Researcher: The target is a glyoxalase/bleomycin resistance protein/dioxygenase from Pseudofrankia, with this sequence: MMIKLNVGSLDAGVKFYGAVFGAKLALKIQSNAGVVTFPNGGPGLILLPGHADGAKAGAFVIQVPNLREAQARAVSNGATVQGEFTGTPNNQTGRSIDLLDPWGNQVEILQLG

The starting design is a 91-residue minibinder: GLVLNINYVKGGERKVLPMEIDAPDIITSDAELRYFGRLLEAAKQPFRFVLERMVEDDPGVTQEDLRRALEDFARQAERAMREAEERRRAQ

Here is the predicted structure of the unmutated complex.
């Protein structure tokens, strides 16, 4: 299953998700679309430039080994912290931060354990 | 890598939009072959989104052009998969 994200440009989207999460470009259609995949084998992201207002409804989770390090990389690359959750409902082992990527897509980063 | 050409018609003229796929140049294992198949299948969604945007944004591209381009892409992908399978069996 792949998740659609609208980004400002294909190159910028690949750079952000690569620098922050280690995502790799698996395919591209010139500058019109691309797919990045994550080293942990999670869902692929379809990066589509040009529809910033349509991209804000992206709701997906990326598991990271270190929440604070991922947050720091995200902010350094233009993300905005929206909120923080510790011990999701009925669970003390999960910690997460809601981010906006540079184009307004909602991305939750999650550390388990 | 691999390049598959997205062939479509715009305003009566044939157009080509290359799709670059980060696939191994030489497939040397069954696991690599399965990964290649997954990449070809995964390519269908972004290809469809690009064509749908073309139809929305460009009056020279029709829904029929989209349908034919999708069919052509499916044939290219099937051929690429068969050729990869044949080369793997010859090893």
């Amino acid at each position: 299953m792949m998740i659609k994200l609208n980004v400002g440009s294909l190159d910028a989207g690949v750079k952000f998700y690569g620098a922050v999460f280690g995502a790799k470009l698996a395919l591209k259609i010139q500058s019109n679309a691309g797919v990045v995949t994550f080293p942990n084998g999670g869902p692929g992201l379809i990066l589509l430039p040009g529809h910033a207002d349509g991209a804000k409804a992206g709701a997906f989770v990326i598991q990271v080994p270190n929440l604070r390090e991922a947050q720091a990389r995200a902010v350094s690359n233009g993300a905005t912290v929206q909120g923080e959750f510790t011990g999701t409902p009925n669970n003390q082992t999960g910690r997460s931060i809601d981010l906006l990527d540079p184009w307004g897509n909602q991305v939750e980063i999650l550390q388990l354990g | 890598g691999l390049v598959l050409n997205i062939n479509y018609v715009k305003g009566g003229e044939r157009k080509v939009l290359p799709m670059e796929i980060d696939a191994p140049d030489i497939i040397t294992s069954d696991a690599e072959l399965r990964y290649f198949g997954r990449l070809l299948e995964a390519a269908k969604q972004p290809f469809r989104f690009v064509l749908e945007r073309m139809v929305e944004d460009d009056p020279g591209v029709t829904q029929e052009d989209l349908r034919r381009a999708l069919e052509d892409f499916a044939r290219q992908a099937e051929r690429a998969m068969r050729e990869a399978e044949e080369r793997r069996r010859a090893q």

How does it sit on the target?

Modeller: Every structure and binding effect described here is computed, not measured. The binder's second strand pairs with a target strand, and binder Glu20 and Asp22 form backbone hydrogen bonds with target Lys28 and Ala26. Binder Leu17, Met19 and Ile21 cover target Leu27 and Ile29. The binder's first helix crosses the target's sheet, from Ala42 against target Met2 to Arg53, which hydrogen-bonds to the backbone of target Pro49.

Researcher: What does Met19Ser do in the second strand?

Modeller: It is predicted to weaken binding. Serine still touches target Ile29, but probably covers this hydrophobic side chain less well than methionine. A new hydrogen bond from binder Tyr35 to target Thr37 doesn't compensate, so the starting design remains the incumbent, the best so far.

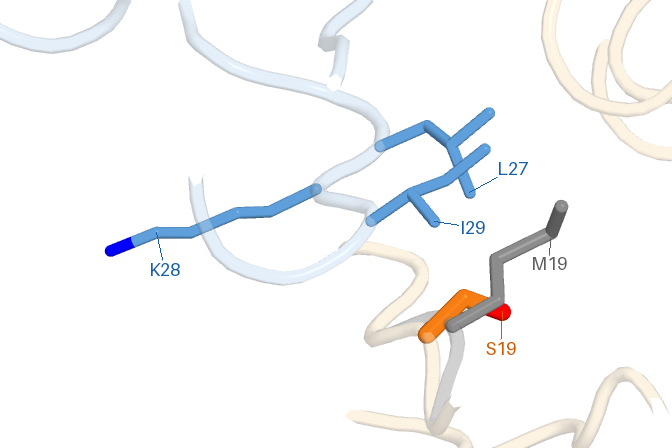
Met19Ser near target Leu27, Lys28 and Ile29, with the old side chain gray, the new one orange and target residues blue. Here and below, any dashes link polar atoms that lie close in one sampled model; the description keeps to bonds found in a majority of the models.

Researcher: And Ile21Gln together with Arg53Leu?

Modeller: Predicted affinity is far lower. This candidate can't be placed reliably on the target, so its contacts are unknown. Glutamine puts a polar group where isoleucine meets target Leu27, and leucine's side chain cannot make arginine's hydrogen bond to target Pro49. Either could be responsible.

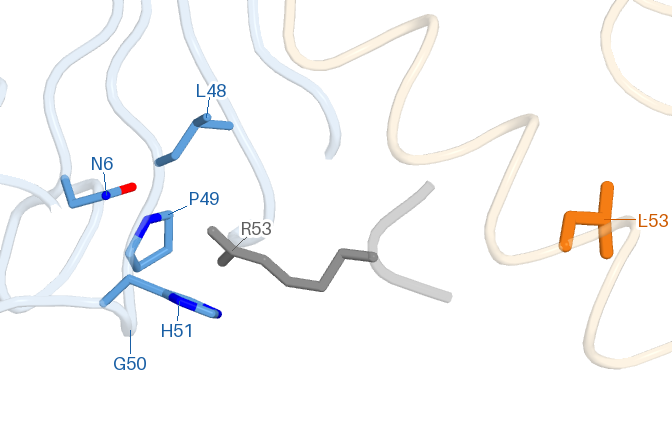
Arg53Leu, overlaid on the earlier design's pose, near target Asn6, Leu48, Pro49 and His51.

Researcher: What about Phe47Val and Phe49Ala in the first helix?

Modeller: The pair is predicted to strengthen binding, and this candidate becomes the incumbent. Binder position 47 now only grazes target Ile29, while position 49 keeps target Leu48 but loses Lys4 and Ile46. Binder Gln45 gains a hydrogen bond to the backbone of target Met2. Removing two bulky rings may let the helix settle better, though neither mutation can be credited alone.

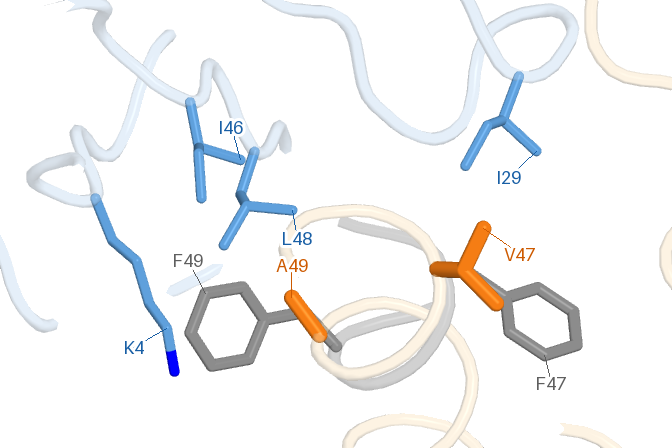
Phe47Val and Phe49Ala with target Lys4, Ile29, Ile46 and Leu48.

Researcher: On that background, how do Asp57Glu and Arg88Tyr fare?

Modeller: Predicted affinity is higher, so both carry forward. These positions, in the first and second helices respectively, have no lasting contact with the target before or after. Binder Ile21 picks up contact with target Leu27 again, but the contacts don't explain how the mutations help.

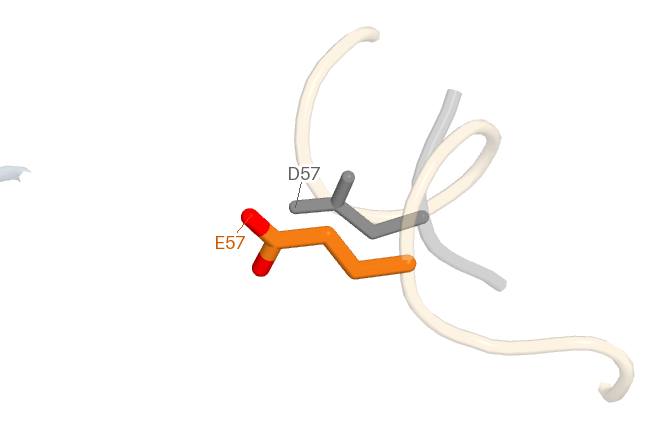
Asp57Glu, with no target residue close enough to draw.

Researcher: What happens with Pro18Asp and Leu39Lys?

Modeller: Predicted binding is about the same, and the incumbent stays. Unlike proline, aspartate has a backbone NH to donate, and binder position 18 adds backbone hydrogen bonding to its contact with target Gln30. In the first helix, lysine loses leucine's faint contact with target Ala26 and Leu27. The effects may cancel, or both may be small.

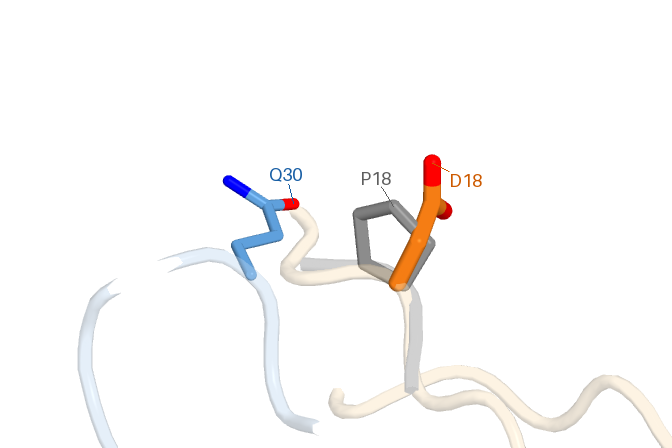
Pro18Asp beside target Gln30.

Researcher: And Pro18Arg with Arg53Lys?

Modeller: Together they are predicted to weaken binding. Binder Arg18 also gains backbone bonding with target Gln30, though it loses proline's packing there. Binder Lys53 only brushes target Pro49, without arginine's hydrogen bond. Lysine's shorter reach is a plausible cause, but the pair doesn't isolate it.

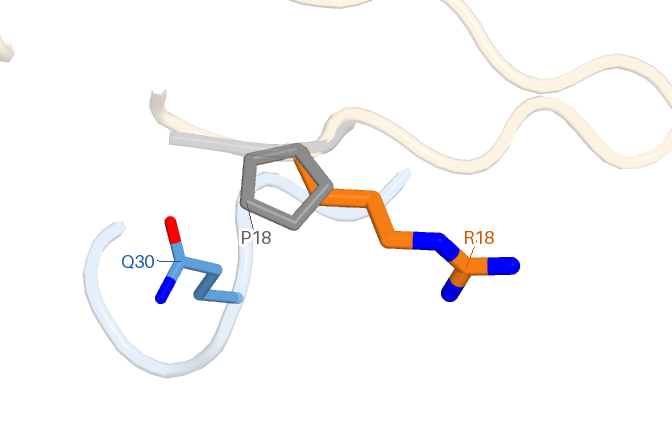
Pro18Arg beside target Gln30.

Researcher: How does Met19Ile compare with the incumbent?

Modeller: Its predicted affinity is far lower. Both side chains touch target Leu27 and Ile29. Binder Ile6 loses target Ile29, but other contacts appear, so the size of the drop isn't well explained. Since serine also fares worse, I infer that this site suits methionine's long, flexible, unbranched chain, and that being hydrophobic isn't enough.

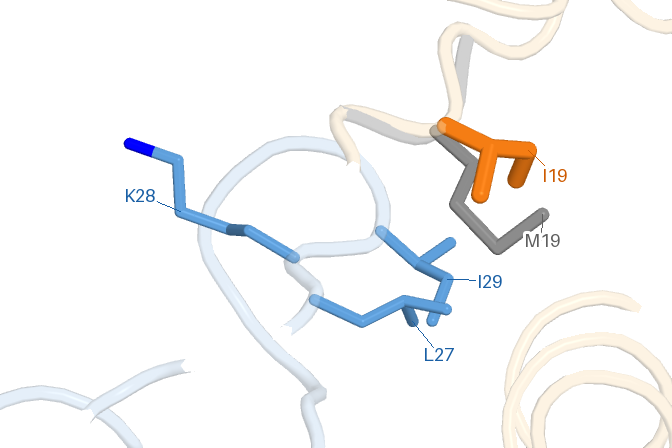
Met19Ile with target Leu27, Lys28 and Ile29.

Researcher: What about Leu2Ile in the first strand?

Modeller: Predicted affinity hardly moves, and the mutation isn't kept. Neither side chain makes steady contact with the target. Binder Ile21 loses its contact with target Leu27, at no evident cost.

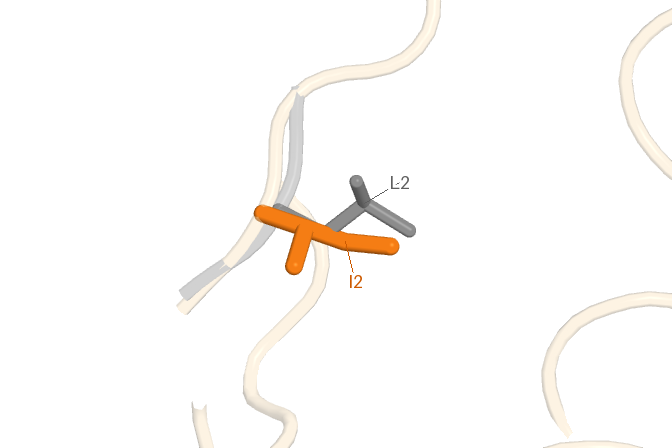
Leu2Ile, with no target residue near enough to show.

Researcher: Suppose Asp22Trp is combined with Ala42Arg.

Modeller: That leaves predicted binding essentially unchanged. In the loop after the binder's second strand, tryptophan keeps the backbone bond to target Ala26 and spreads over target Leu25, Leu27 and Lys28. Binder Arg42 rests more fully on target Met2 than alanine does. The extra contact brings no net benefit, so neither is adopted.

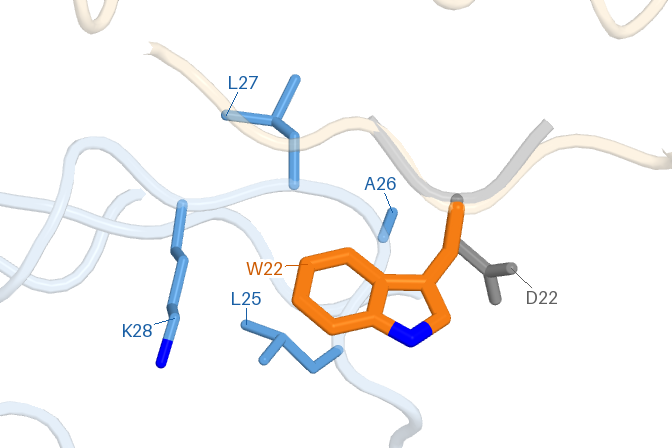
Asp22Trp with target Leu25, Ala26, Leu27 and Lys28.

Researcher: And Pro18Gln with Asp22Met?

Modeller: Predicted affinity stays level with the incumbent's. Binder Gln18 gains backbone bonding with target Gln30, while binder Met22 keeps the bond to target Ala26 and reaches target Leu25 and Lys28. Nearby packing is both gained and lost. The bond at position 22 uses the main chain, which may be why such different side chains fit.

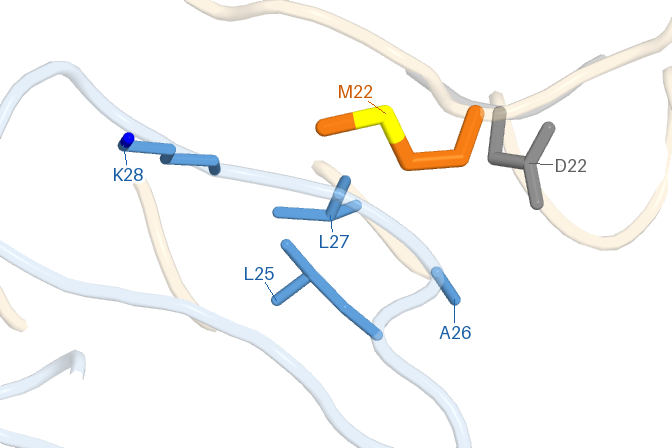
Asp22Met with target Leu25, Ala26, Leu27 and Lys28.

Researcher: What do Pro18Leu and Asp22Glu do?

Modeller: They make little difference to predicted binding, and the incumbent stands. Leucine lies against target Gln30 and adds backbone bonding, while glutamate reproduces aspartate's contacts with target Ala26. Extending the strand pairing at binder position 18 again comes with no clear gain.

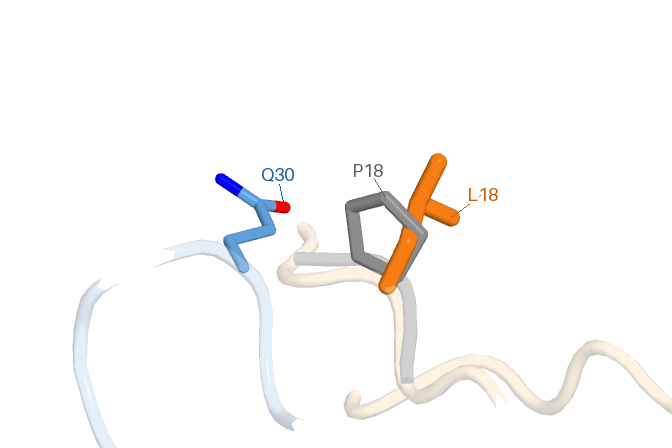
Pro18Leu beside target Gln30.

Researcher: In the first helix, what about Gln45Glu?

Modeller: Predicted affinity is similar, so glutamine stays. Glutamate has nearly the same shape, preserves the hydrogen bond to the backbone of target Met2, and adds contact with target Met1. A negative charge appears to be tolerated here.

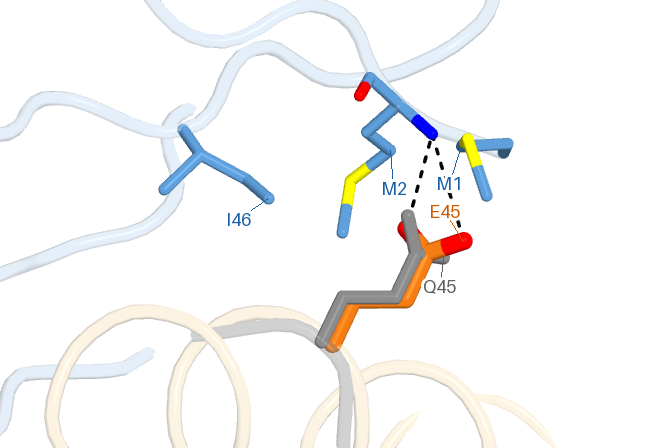
Gln45Glu with target Met1, Met2 and Ile46.

Researcher: And Glu20Tyr with Gln45Tyr?

Modeller: This pair is predicted to weaken binding. Binder Tyr20 keeps the backbone bond to target Lys28 but loses the packing against it. Binder Tyr45 touches target Met1 and Met2, but without glutamine's hydrogen bond. Either loss could matter.

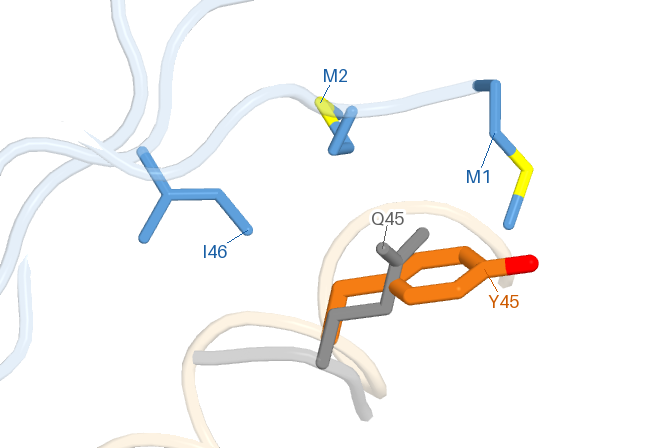
Gln45Tyr with target Met1, Met2 and Ile46.

Researcher: What if Gln45Tyr comes with Phe36Tyr instead?

Modeller: Predicted affinity is again lower. Binder position 36 has no persistent target contact with either ring, and Tyr45 once more touches target Met2 without the hydrogen bond. That makes the shared Gln45Tyr the likely cause, perhaps because its rigid ring can't place a polar group where glutamine or glutamate can.

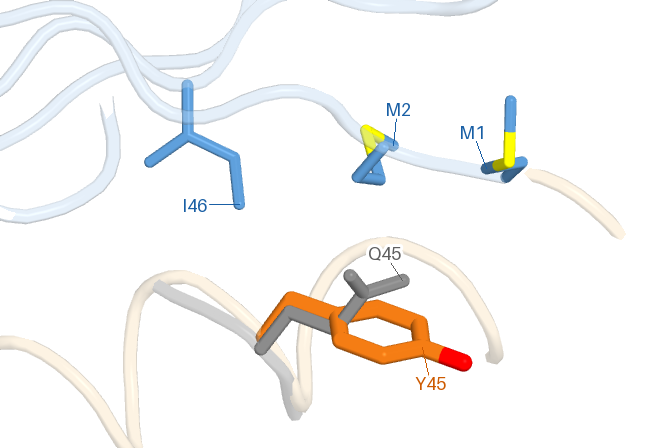
Gln45Tyr in this candidate, near target Met1, Met2 and Ile46.

Researcher: How does Ile21Met fare?

Modeller: There is no appreciable change in predicted binding, and isoleucine is retained. Methionine lies against target Leu27 just as isoleucine does, suggesting that this strand position accepts more than one hydrophobic shape.

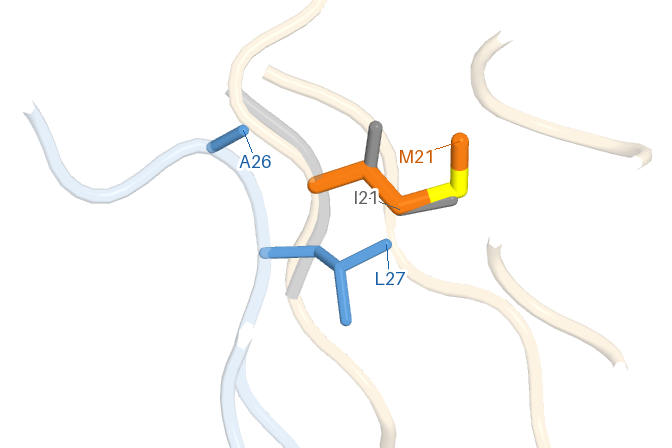
Ile21Met with target Ala26 and Leu27.

Researcher: What about Pro18Tyr and Val50Thr?

Modeller: The candidate has lower predicted affinity. Binder Tyr18 gains backbone bonding with target Gln30, and binder Thr50 touches target Asn32 as valine does, so the contacts offer no clear explanation. Position 18 accepts several replacements, which casts suspicion on threonine's added polarity in the helix, but tyrosine isn't cleared.

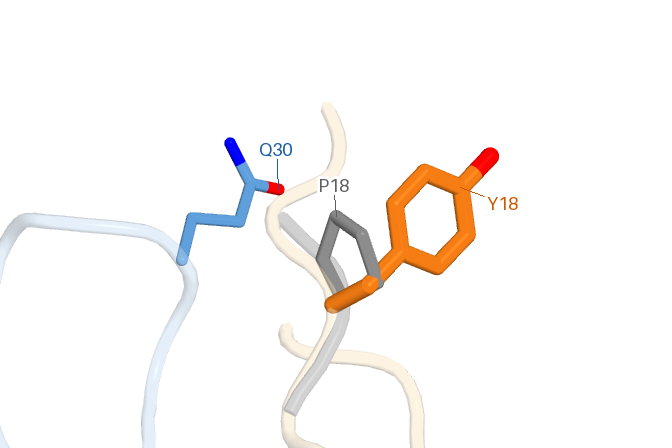
Pro18Tyr beside target Gln30.

Researcher: And Pro46Leu in the first helix?

Modeller: It is predicted to strengthen binding and joins the incumbent. Proline touches target Val35 and Ile46, whereas leucine reaches across target Leu27, Ile29, Ala33, Gly34 and Val35. It probably fills this hydrophobic patch better, and removing proline may also regularize the helix. Binder Ala49 and Val50 gain contact with target Ile46 and Ile29 respectively, and binder Glu52 forms a salt bridge with target Lys4, although the second strand gives up some packing.

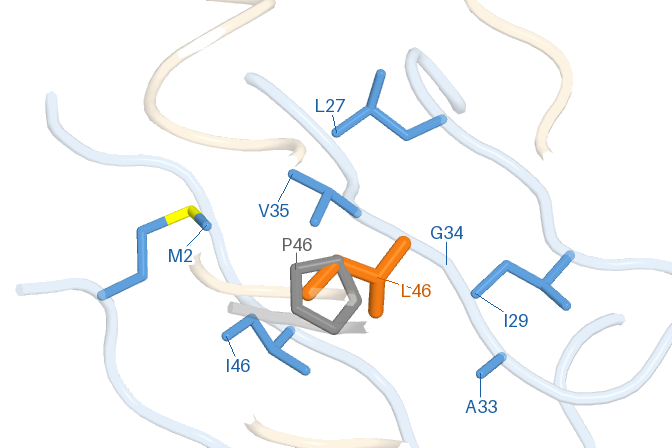
Pro46Leu with target Leu27, Ile29, Ala33, Gly34, Val35 and Ile46.

Researcher: From there, what do Leu39Thr and Ala42Val do?

Modeller: They are predicted to weaken binding, and neither is kept. Binder Thr39 grazes only target Leu27, where leucine also grazes Ala26. Binder Val42 keeps target Met2 and adds Val35. However, binder Glu20 and Asp22 lose their backbone bonds to the target, and Ile21 loses target Leu27. The altered helix face may disturb the strand pairing, through either mutation or both.

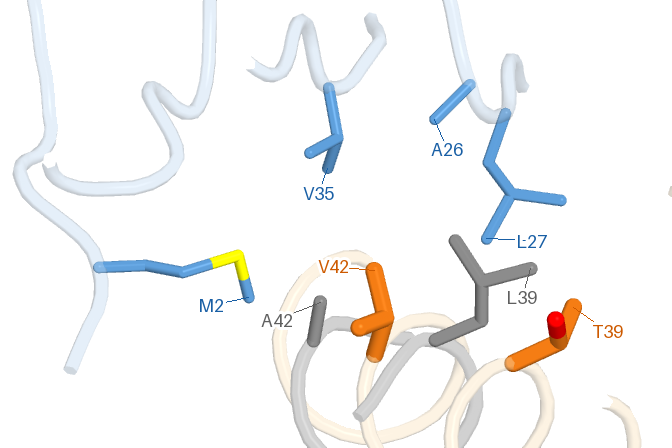
Leu39Thr and Ala42Val with target Met2, Ala26, Leu27 and Val35.

Researcher: Which candidate is best overall?

Modeller: The one carrying Pro46Leu, Phe47Val, Phe49Ala, Asp57Glu and Arg88Tyr. Its predicted affinity is far higher than the starting design's, and its interface is modelled with confidence. Its sequence is: GLVLNINYVKGGERKVLPMEIDAPDIITSDAELRYFGRLLEAAKQLVRAVLERMVEEDPGVTQEDLRRALEDFARQAERAMREAEERYRAQ

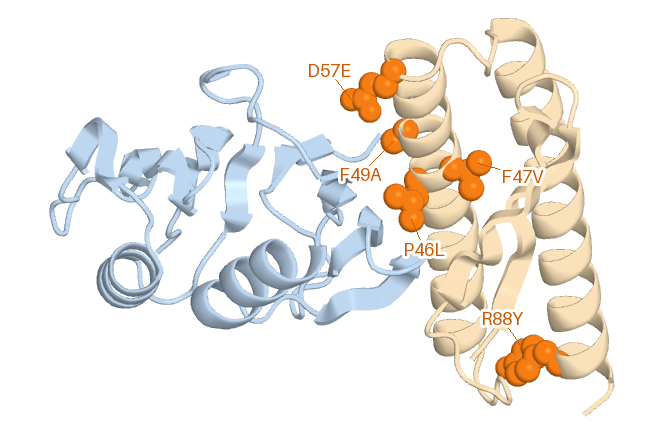
The whole final complex, with the target pale blue, the binder pale orange and side chains that differ from the start as orange spheres.

Researcher: So what does this target want from a binder?

Modeller: The predictions favor a strand paired with target Ala26 and Lys28 through the backbone of binder positions 22 and 20, with hydrophobic cover for target Leu27 and Ile29. That means methionine at binder position 19 and isoleucine or methionine at 21, supported by Ile6 and Leu17.

On the binder's helix, they favor leucine at 46 for the target's hydrophobic patch, and glutamine or glutamate at 45 to bond with target Met2. Smaller side chains at 47 and 49, taken together, beat the phenylalanines. Binder Arg53 seems worth keeping, since it bonds to target Asn6 and Pro49 in the best design, while neighboring Glu52 pairs with target Lys4.

They disfavor serine or isoleucine at binder position 19. Less certainly, because the mutations come in pairs, they argue against tyrosine at 45, polar residues at 21 or 50, replacing Arg53, and helix changes that loosen the strand pairing. Extra contacts from binder positions 18 and 22 bring no evident gain in predicted affinity.